Client: The target is a cyanovirin-N domain-containing protein from Dikarya: MQFNRLTLLIAAAALTGLSQAYVVQLYTGTECTGDSWERNVWDNTCAHEKGFQSFRMTTNGGSLQLMTIYSPQACAGVSTFQGCVTGVNSITLGQCFNAVNGAGGSNALSSYSSAAHCPN

The starting antibody Fv is: VH: EVQLVQSGAEVKKPGSSVKVSCKASGGTFRNYAISWVRQAPGQGLEWMGVISPMFDNTNYAQKFQGRVTITADESTSTAYMELSSLRSEDTAVYYCARTNIPYGDGSGLEYWGQGTLVTVSS VL: NFMLTQPHSVSESPGKTVTISCTRSSGSIGSQFVQWYQQRPGSAPTTVIYDDNKRPSGVPDRFSGSIDSSSNSASLTISGLKTEDEADYYCQSDDDSVNHLVFGGGTKLTVL

The two are predicted to dock like this:
Amino acid sequence: MQFNRLTLLIAAAALTGLSQAYVVQLYTGTECTGDSWERNVWDNTCAHEKGFQSFRMTTNGGSLQLMTIYSPQACAGVSTFQGCVTGVNSITLGQCFNAVNGAGGSNALSSYSSAAHCPN
Amino acid sequence: EVQLVQSGAEVKKPGSSVKVSCKASGGTFRNYAISWVRQAPGQGLEWMGVISPMFDNTNYAQKFQGRVTITADESTSTAYMELSSLRSEDTAVYYCARTNIPYGDGSGLEYWGQGTLVTVSS
Amino acid sequence: NFMLTQPHSVSESPGKTVTISCTRSSGSIGSQFVQWYQQRPGSAPTTVIYDDNKRPSGVPDRFSGSIDSSSNSASLTISGLKTEDEADYYCQSDDDSVNHLVFGGGTKLTVL
């Protein structure tokens, strides 16, 4: 019984510590105005998105995840925003950020674990 | 030009395994995810799972979790799909397909292999 | 988790226009890009529309894609129908809550 409870607690912690996604609300206008939709961005992925100009992070991701937002080439273009999803000086949950490149918006988000950029 | 060339047709007995290969040419193999999609006779397309070679991470459809293993070998630019514990309903054409965007999330399947027929018969 | 529902079959005469619908069961169709694939008998699928409304190189401009938020659906429209357009057509989108691809059930287009 105790071994089984300990195993369950370790398994639950391991499952919550596996690949994670941060979640954003993406907006067509700046200042989190206009039409919006939700997007899960899983660690070690590039999320190809419809054009957006601002966002809020609504759910934190994993401890090492670095959010990068891009324009106009998906995950290969100019970075329009970068920040850690947790930790000291991380992206504040619910805060609106613009993610624009001159007159243009963004069309991709990535999440890549980086202990160098996103230390605890 | 991107091309995906798959291994040849196979006939298998129930309970065995099959491993289908997908050799990519004409691009940067490690930058693009490879999905596996199957189609039973007279049926629609069914997504099985994906690998991102750069990160060596996989994601499997729930239906195949525990029976499918997808791997990639960067040195040969080849992805593999292995399906175990085969049943007659696994008779299908198996396709590999590459995404149209680097690192593969939220993208469509731009390039398709020719398909590999796997027949499972007793 | 959501489903993409397509009509089982559609038919129309050469030279006419047909529209194939793709309805998302839950969540917004507009939250993720929609792709369309054409599959002729005995052949691998090929992409005719990606990112809702874009055509790959070599796909004729008589193929177009659209999104309708009010019906929560995507549509593939083929104008100037040719007999060579007779094929099965599949829509596809992503379920980012589990990071999976979702295919519609497919539509058989008959050109009479």
């Amino acid at each position: 019984m105790q071994f089984n409870r300990l195993t369950l607690l370790i398994a639950a912690a391991a499952l919550t510590g596996l690949s994670q996604a941060y979640v954003v609300q993406l907006y067509t206008g700046t200042e989190c105005t206009g039409d919006s939709w939700e997007r899960n961005v899983w660690d070690n992925t590039c999320a190809h998105e419809k054009g957006f100009q601002s966002f809020r992070m609504t759910t934190n991701g994993g401890s090492l995840q670095l959010m990068t937002i891009y324009s106009p080439q998906a995950c290969a273009g100019v970075s329009t925003f970068q920040g850690c999803v947790t930790g000291v000086n991380s992206i504040t949950l619910g805060q609106c950020f613009n993610a624009v490149n001159g007159a243009g918006g963004s069309n991709a988000l990535s999440s890549y674990s980086s202990a160098a950029h996103c230390p605890n | 030009e991107v091309q995906l060339v798959q291994s040849g047709a196979e006939v298998k007995k129930p309970g065995s395994s099959v491993k289908v290969s997908c050799k990519a040419s004409g691009g940067t193999f490690r930058n693009y995810a490879i999905s596996w999609v199957r189609q039973a006779p007279g049926q629609g397309l069914e997504w099985m799972g994906v690998i991102s070679p750069m990160f060596d991470n996989t994601n499997y459809a729930q239906k195949f979790q525990g029976r499918v293993t997808i791997t990639a070998d960067e040195s040969t630019s080849t992805a593999y799909m292995e399906l175990s514990s085969l049943r007659s309903e696994d008779t299908a054409v198996y396709y590999c397909a590459r995404t149209n965007i680097p690192y593969g999330d939220g993208s469509g399947l731009e390039y398709w292999g020719q398909g590999t027929l796997v027949t499972v018969s007793s | 988790n959501f489903m993409l529902t397509q009509p089982h079959s559609v038919s129309e005469s050469p030279g006419k226009t047909v529209t194939i619908s793709c309805t998302r069961s839950s969540g917004s169709i507009g939250s993720q890009f929609v792709q369309w694939y054409q599959q002729r008998p005995g052949s691998a699928p090929t992409t005719v529309i990606y990112d809702d409304n874009k055509r790959p190189s070599g796909v004729p401009d008589r193929f177009s894609g659209s999104i309708d938020s009010s019906s929560n659906s995507a549509s593939l429209t083929i104008s100037g129908l040719k007999t060579e357009d007779e094929a099965d057509y599949y829509c596809q989108s992503d379920d980012d809550s589990v990071n999976h691809l979702v295919f519609g059930g497919g539509t058989k287009l008959t050109v009479l």

Consultant: All structures and binding effects here are predicted by computation, not measured.

Client: Numbering each chain sequentially, the first variant combines VH Y103L in CDR-H3 with VL N99D in CDR-L3. Y103 grazes target T45, C46 and Y112, while N99 rests against target W42. What happens?

Consultant: Predicted affinity decreases sharply, and no reliable binding pose emerges. A charge beside the W42 ring may be costly, but either mutation could be responsible.

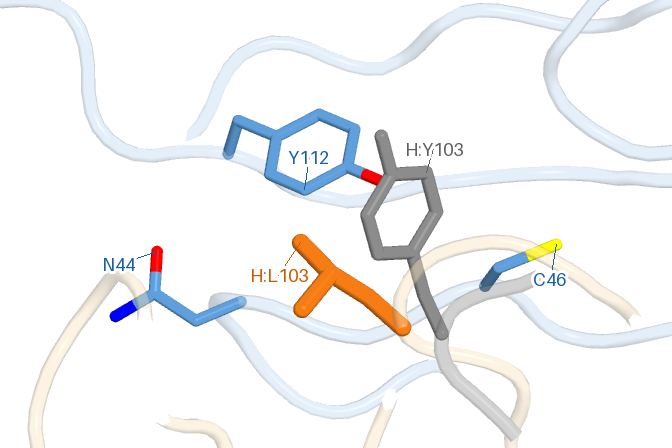
VH Y103L, with the old side chain gray, the new one orange, and target N44, C46 and Y112 blue. Each close-up shows one of several predicted models, with close polar atoms joined by dashes; the text follows the consensus of the predictions, so the two can differ.

Client: What about VH Y103G at that lightly touching position, with VL D94F in CDR-L3, where the aspartate has no steady contact?

Consultant: This is a better predicted binder and becomes the baseline. VL F94 packs against target R39, while VH G103 only brushes C46. VH F55 gains packing with target T45 and C46, and VH N57 hydrogen-bonds to the N44 backbone. An aromatic ring suits arginine's flat end, and removing the tyrosine may let CDR-H2 settle closer; their contributions aren't separated.

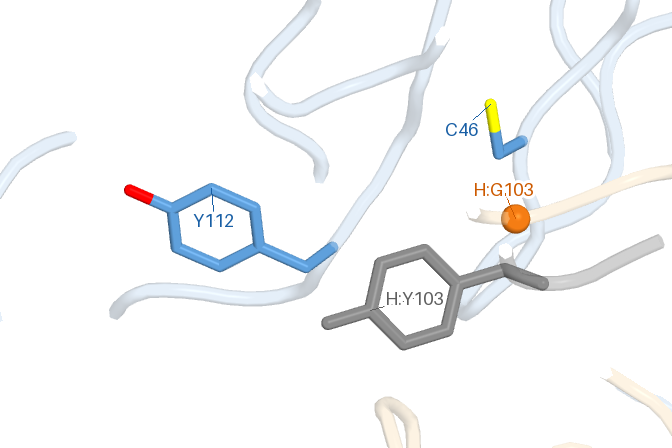
VH Y103G near target C46 and Y112.

Client: VH F55 in CDR-H2 now lies against target N44, T45 and C46. How does F55D fare?

Consultant: The calculation strongly disfavors it and cannot place the antibody confidently. A small, charged side chain probably cannot replace the ring's broad packing surface.

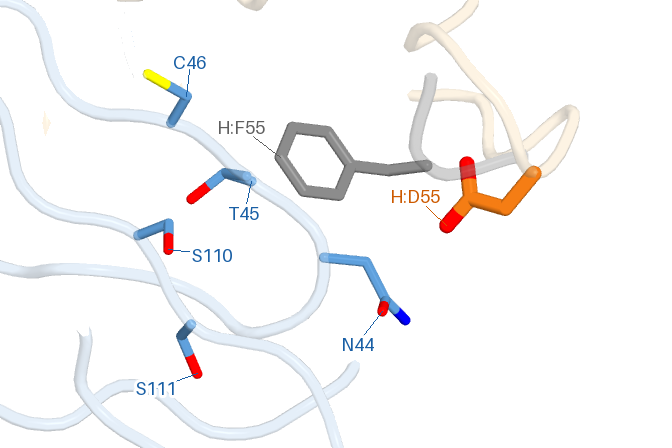
VH F55D laid onto the earlier pose, with target N44, T45 and C46.

Client: And VH P102L, in CDR-H3? The proline contacts target A74.

Consultant: Predicted affinity is essentially unchanged, so the baseline stays. Leucine meets target A76 instead, and VL F94 loses its packing with R39. One small nonpolar contact seems to substitute for another.

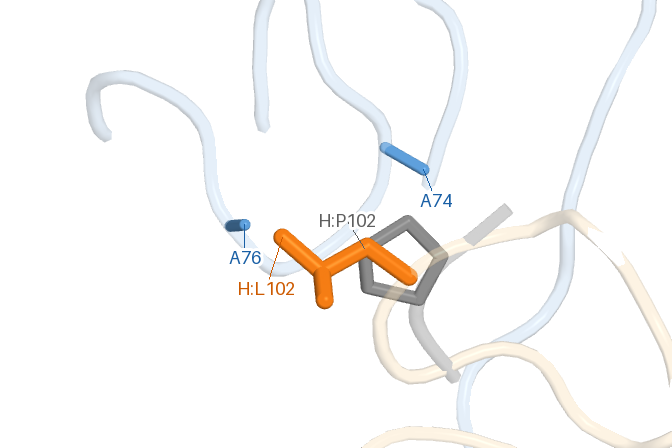
VH P102L beside target A74 and A76.

Client: Suppose VH P102L comes with VL Q32N, in CDR-L1, where the glutamine leans on target R39.

Consultant: That pair is a much poorer predicted binder, with no dependable pose. Since P102L alone is neutral, the shorter VL side chain is implicated, either by itself or in combination.

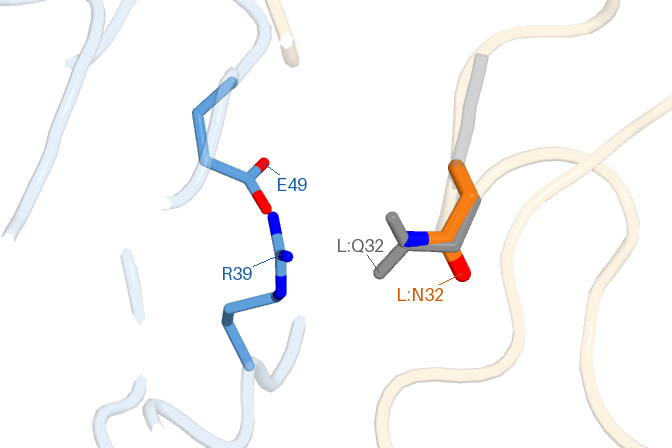
VL Q32N laid onto the earlier pose, with target R39 and E49.

Client: Next is VH S107K in CDR-H3, with VL S97F and V98T in CDR-L3. S107 sits against target H48; S97 skims target R5, L9, N40 and W42, and V98 skims W42.

Consultant: Predicted affinity falls steeply, leaving the binding geometry uncertain. Two serines become much larger residues, so crowding is plausible, though no single mutation can be blamed.

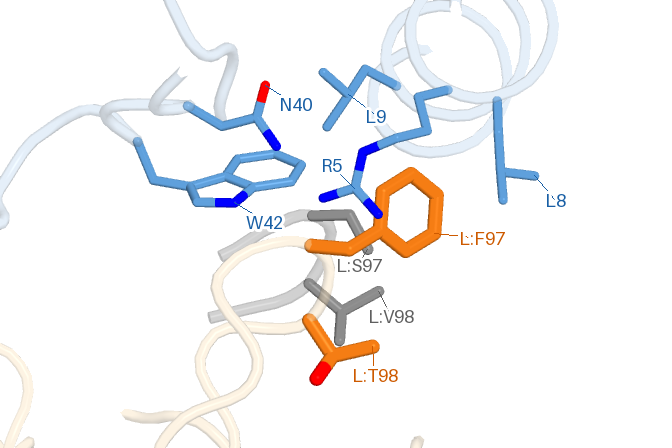
VL S97F and V98T near target R5, L9, N40 and W42.

Client: What about VH D105S and S107G in CDR-H3, plus VL F33Y in CDR-L1? D105 packs against target C46 and forms backbone-to-backbone hydrogen bonds with C46 and H48. S107 contacts H48, and F33 covers target H48, E49 and K50.

Consultant: The combination is heavily disfavored by the calculation. S105 keeps the backbone bonds and Y33 keeps the ring's contacts, but S105 no longer packs against C46, and G107 lets go of H48. Those losses suggest that backbone pairing needs side-chain support, although the tyrosine hydroxyl could also matter.

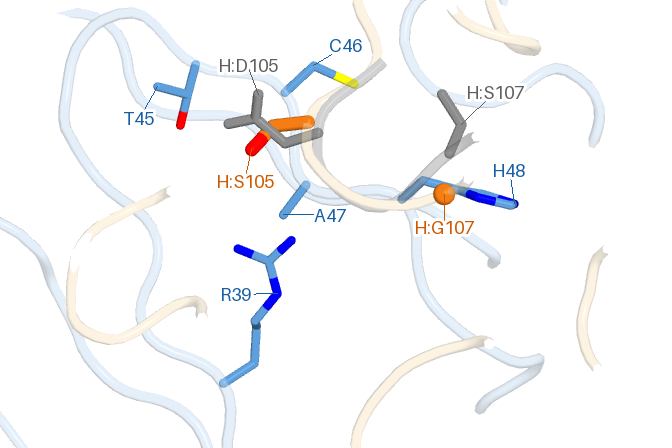
VH D105S and S107G with target R39, C46 and H48.

Client: VL D51 in CDR-L2 touches target H48 and hydrogen-bonds to it. What does D51R do?

Consultant: It causes a large decrease in predicted affinity. Arginine still touches H48 but loses the hydrogen bond; the pose shifts, and VL Q32 gains a backbone hydrogen bond to target K50. The histidine probably prefers a short acceptor here to a long, positive donor.

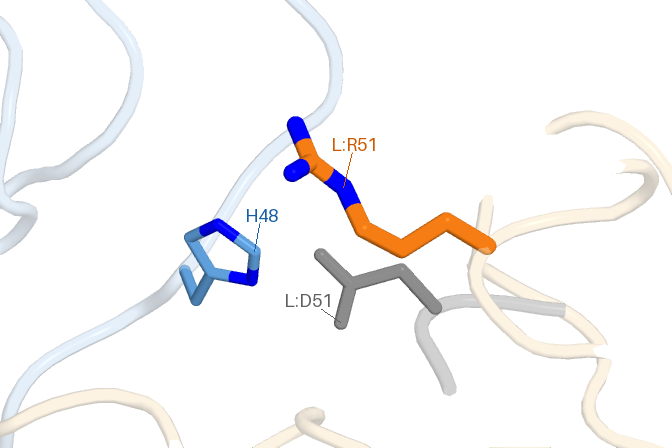
VL D51R beside target H48.

Client: How about VH D105M with VL F33W, changing the backbone partner of target C46 and H48 and the ring over H48 through K50?

Consultant: Predicted binding is far poorer, and no trustworthy pose remains. Both replacements are bulkier and may overfill the space around H48.

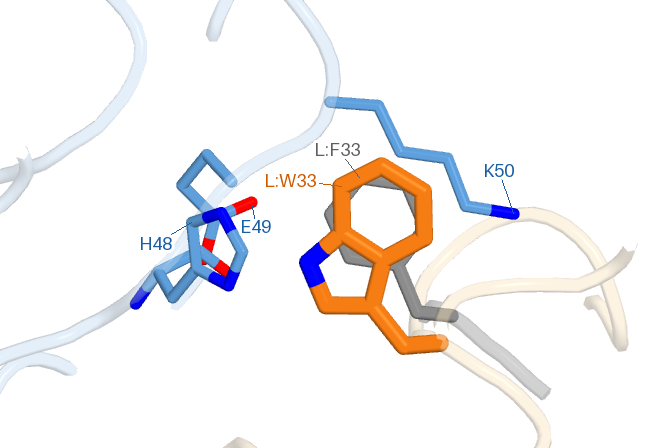
VL F33W with target H48, E49 and K50.

Client: Another variant changes those same contacts through VH D105N and VL F33K, and adds VL D96N in CDR-L3. D96 forms a salt bridge with target R39, hydrogen-bonds to N40 and its backbone, and uses its own backbone to bond to W42.

Consultant: The calculation disfavors this strongly and settles on no clear pose. Removing two acids and adding lysine probably suits a surface bearing R39 and K50 badly, though losing the aromatic ring may also contribute.

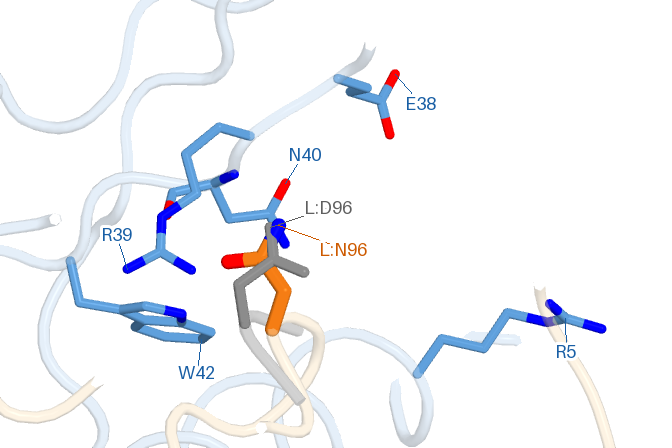
VL D96N among target R39, N40 and W42.

Client: VH G104 in CDR-H3 only brushes target C46. What happens with G104R?

Consultant: Predicted affinity drops greatly, and the antibody has no assured placement. The loop may need glycine's small size or flexibility, or may tolerate positive charge poorly.

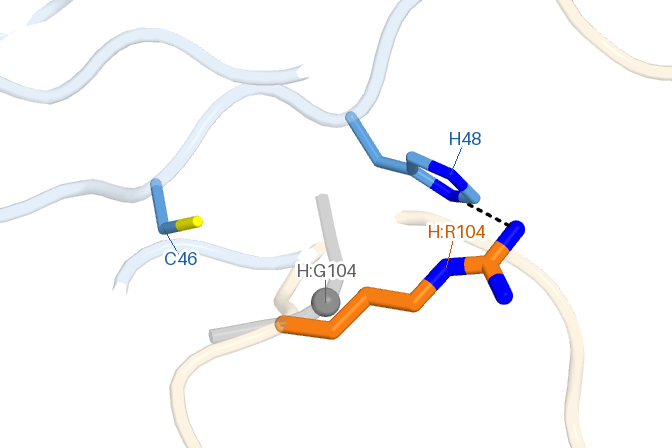
VH G104R near target C46 and H48.

Client: And VL Q32N alone, shortening the side chain that rests on target R39?

Consultant: Predicted affinity holds about level, and the baseline is kept. Asparagine only grazes target R39 and K50, so glutamine's packing appears dispensable here. This mutation and VH P102L are thus tolerated separately but not together, which the contacts don't explain.

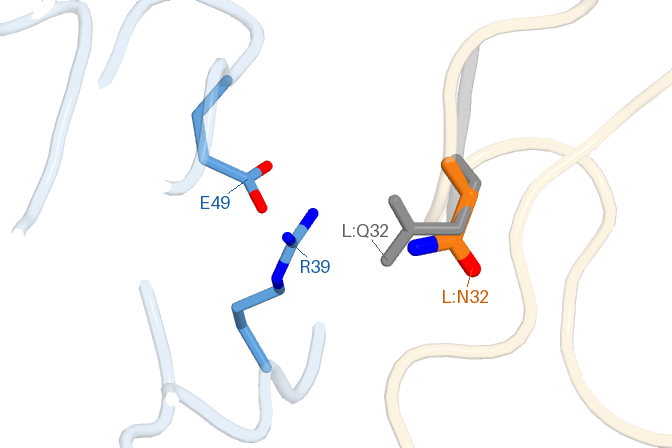
VL Q32N beside target R39 and E49.

Client: Now take VH G106D in CDR-H3, VL S31V in CDR-L1 and VL L101K in CDR-L3. G106 lightly touches target H48, S31 skims target W37 and E49, and L101 has no steady contact.

Consultant: Predicted affinity increases, and all three enter the baseline. D106 forms a salt bridge with target R39, packs against A47 and H48, and hydrogen-bonds to H48 and its backbone. V31 remains marginal, and K101 makes no lasting contact. The pose shifts, costing VH D105 its backbone pairing with C46, VL F33 its packing with H48, and VL F94 its packing with R39. The new acid is the likeliest contributor, though it isn't tested alone.

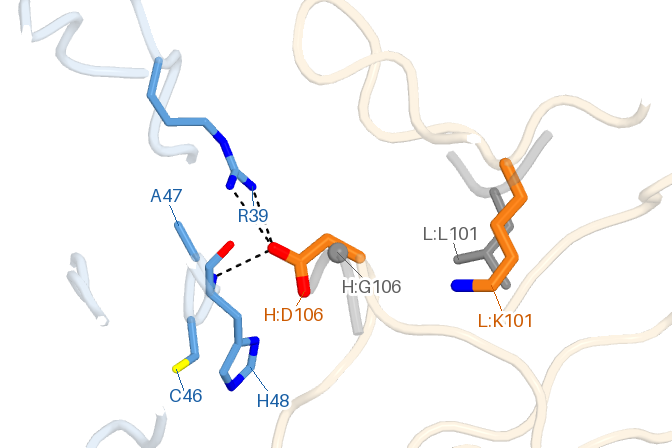
VH G106D and VL L101K with target R39, A47 and H48.

Client: From there, what about VH P102L with the reversion VL F94D? P102 now just grazes target H48, and F94 grazes R39.

Consultant: That makes a much poorer predicted binder. L102 gains a backbone-to-backbone hydrogen bond with target C75, and VL F33 regains H48. But in the shifted pose VH F55 loses C46, VH N57 loses its bond to N44, and VH D106 loses one to the H48 side chain. F94 may help hold the orientation, although P102L could also behave differently on this baseline.

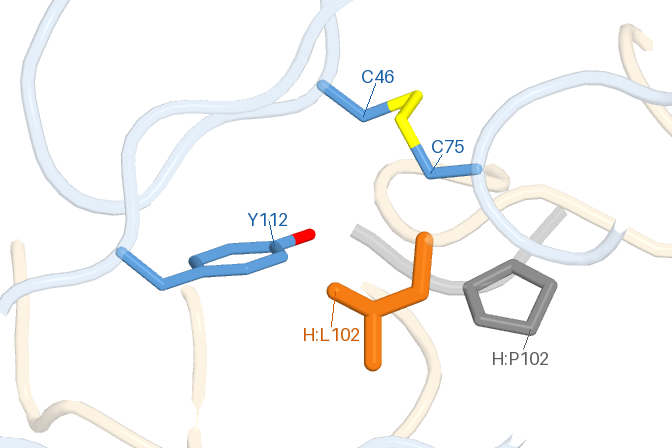
VH P102L with target C46, C75 and Y112, the old binder laid onto the new pose.

Client: VH N31 in CDR-H1 has no steady target contact. How does N31D fare?

Consultant: It is favored by the calculation and joins the baseline. D31 makes no steady contact either, but the pose shifts: VH F55, P102 and D105 gain packing with target S110, A76 and T45, respectively, while VH D106 loses its bond to the H48 side chain. The effect appears indirect, perhaps electrostatic.

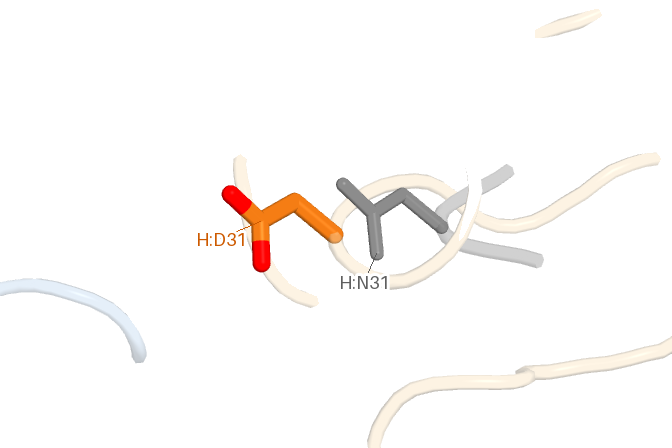
VH N31D, with no target residue close enough to draw.

Client: What about VL G30Y with F33H, both in CDR-L1? The G30 backbone hydrogen-bonds to target K50, and F33 lies across H48, E49 and K50.

Consultant: Predicted affinity decreases markedly. Y30 keeps the backbone bond and adds packing with target W37 and K50. H33 hydrogen-bonds to H48 and still contacts K50, but loses E49. The added contacts may not repay the loss of phenylalanine's nonpolar face or glycine's flexibility.

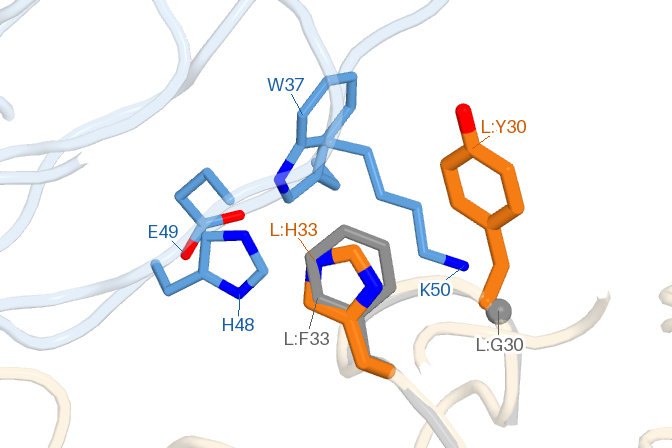
VL G30Y and F33H with target W37, H48, E49 and K50.

Client: Which design comes out best overall?

Consultant: The one carrying VH N31D, Y103G and G106D with VL S31V, D94F and L101K. It is a far better predicted binder than the start, with a confidently modelled interface: VH: EVQLVQSGAEVKKPGSSVKVSCKASGGTFRDYAISWVRQAPGQGLEWMGVISPMFDNTNYAQKFQGRVTITADESTSTAYMELSSLRSEDTAVYYCARTNIPGGDDSGLEYWGQGTLVTVSS VL: NFMLTQPHSVSESPGKTVTISCTRSSGSIGVQFVQWYQQRPGSAPTTVIYDDNKRPSGVPDRFSGSIDSSSNSASLTISGLKTEDEADYYCQSFDDSVNHKVFGGGTKLTVL

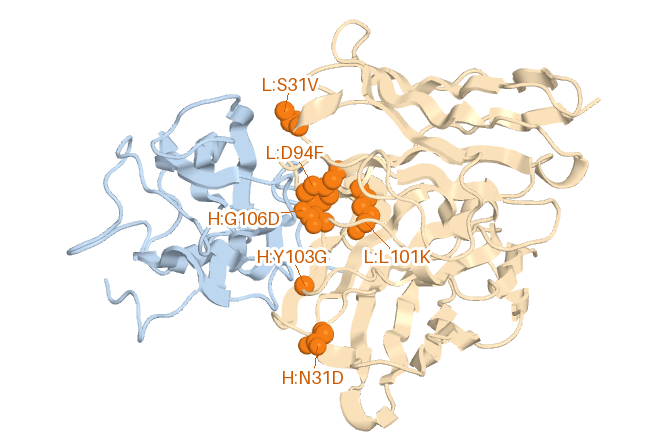
The final complex, with the target pale blue, the binder pale orange and the mutated side chains as orange spheres.

Client: So what does this target want from a binder?

Consultant: The predictions favor acids facing its basic residues: VH D106 and VL D96 at target R39, and VL D52 at K50. They also favor phenylalanine packing, with VH F55 over target N44 through C46, VL F33 over H48 through K50, and VL F94 against R39. VH I101 and S107 engage target H48, VH N57 and D105 bond to the target backbone, and VL N99 rests on W42.

They favor keeping glycine at VH 103 and 104, and aspartate at VH 31 and VL 51. They argue against a charge replacing VH F55 and against bulky or positive side chains around target C46 and H48, though much of that evidence comes from combined mutations. Even mutations that are neutral separately can lower predicted affinity together.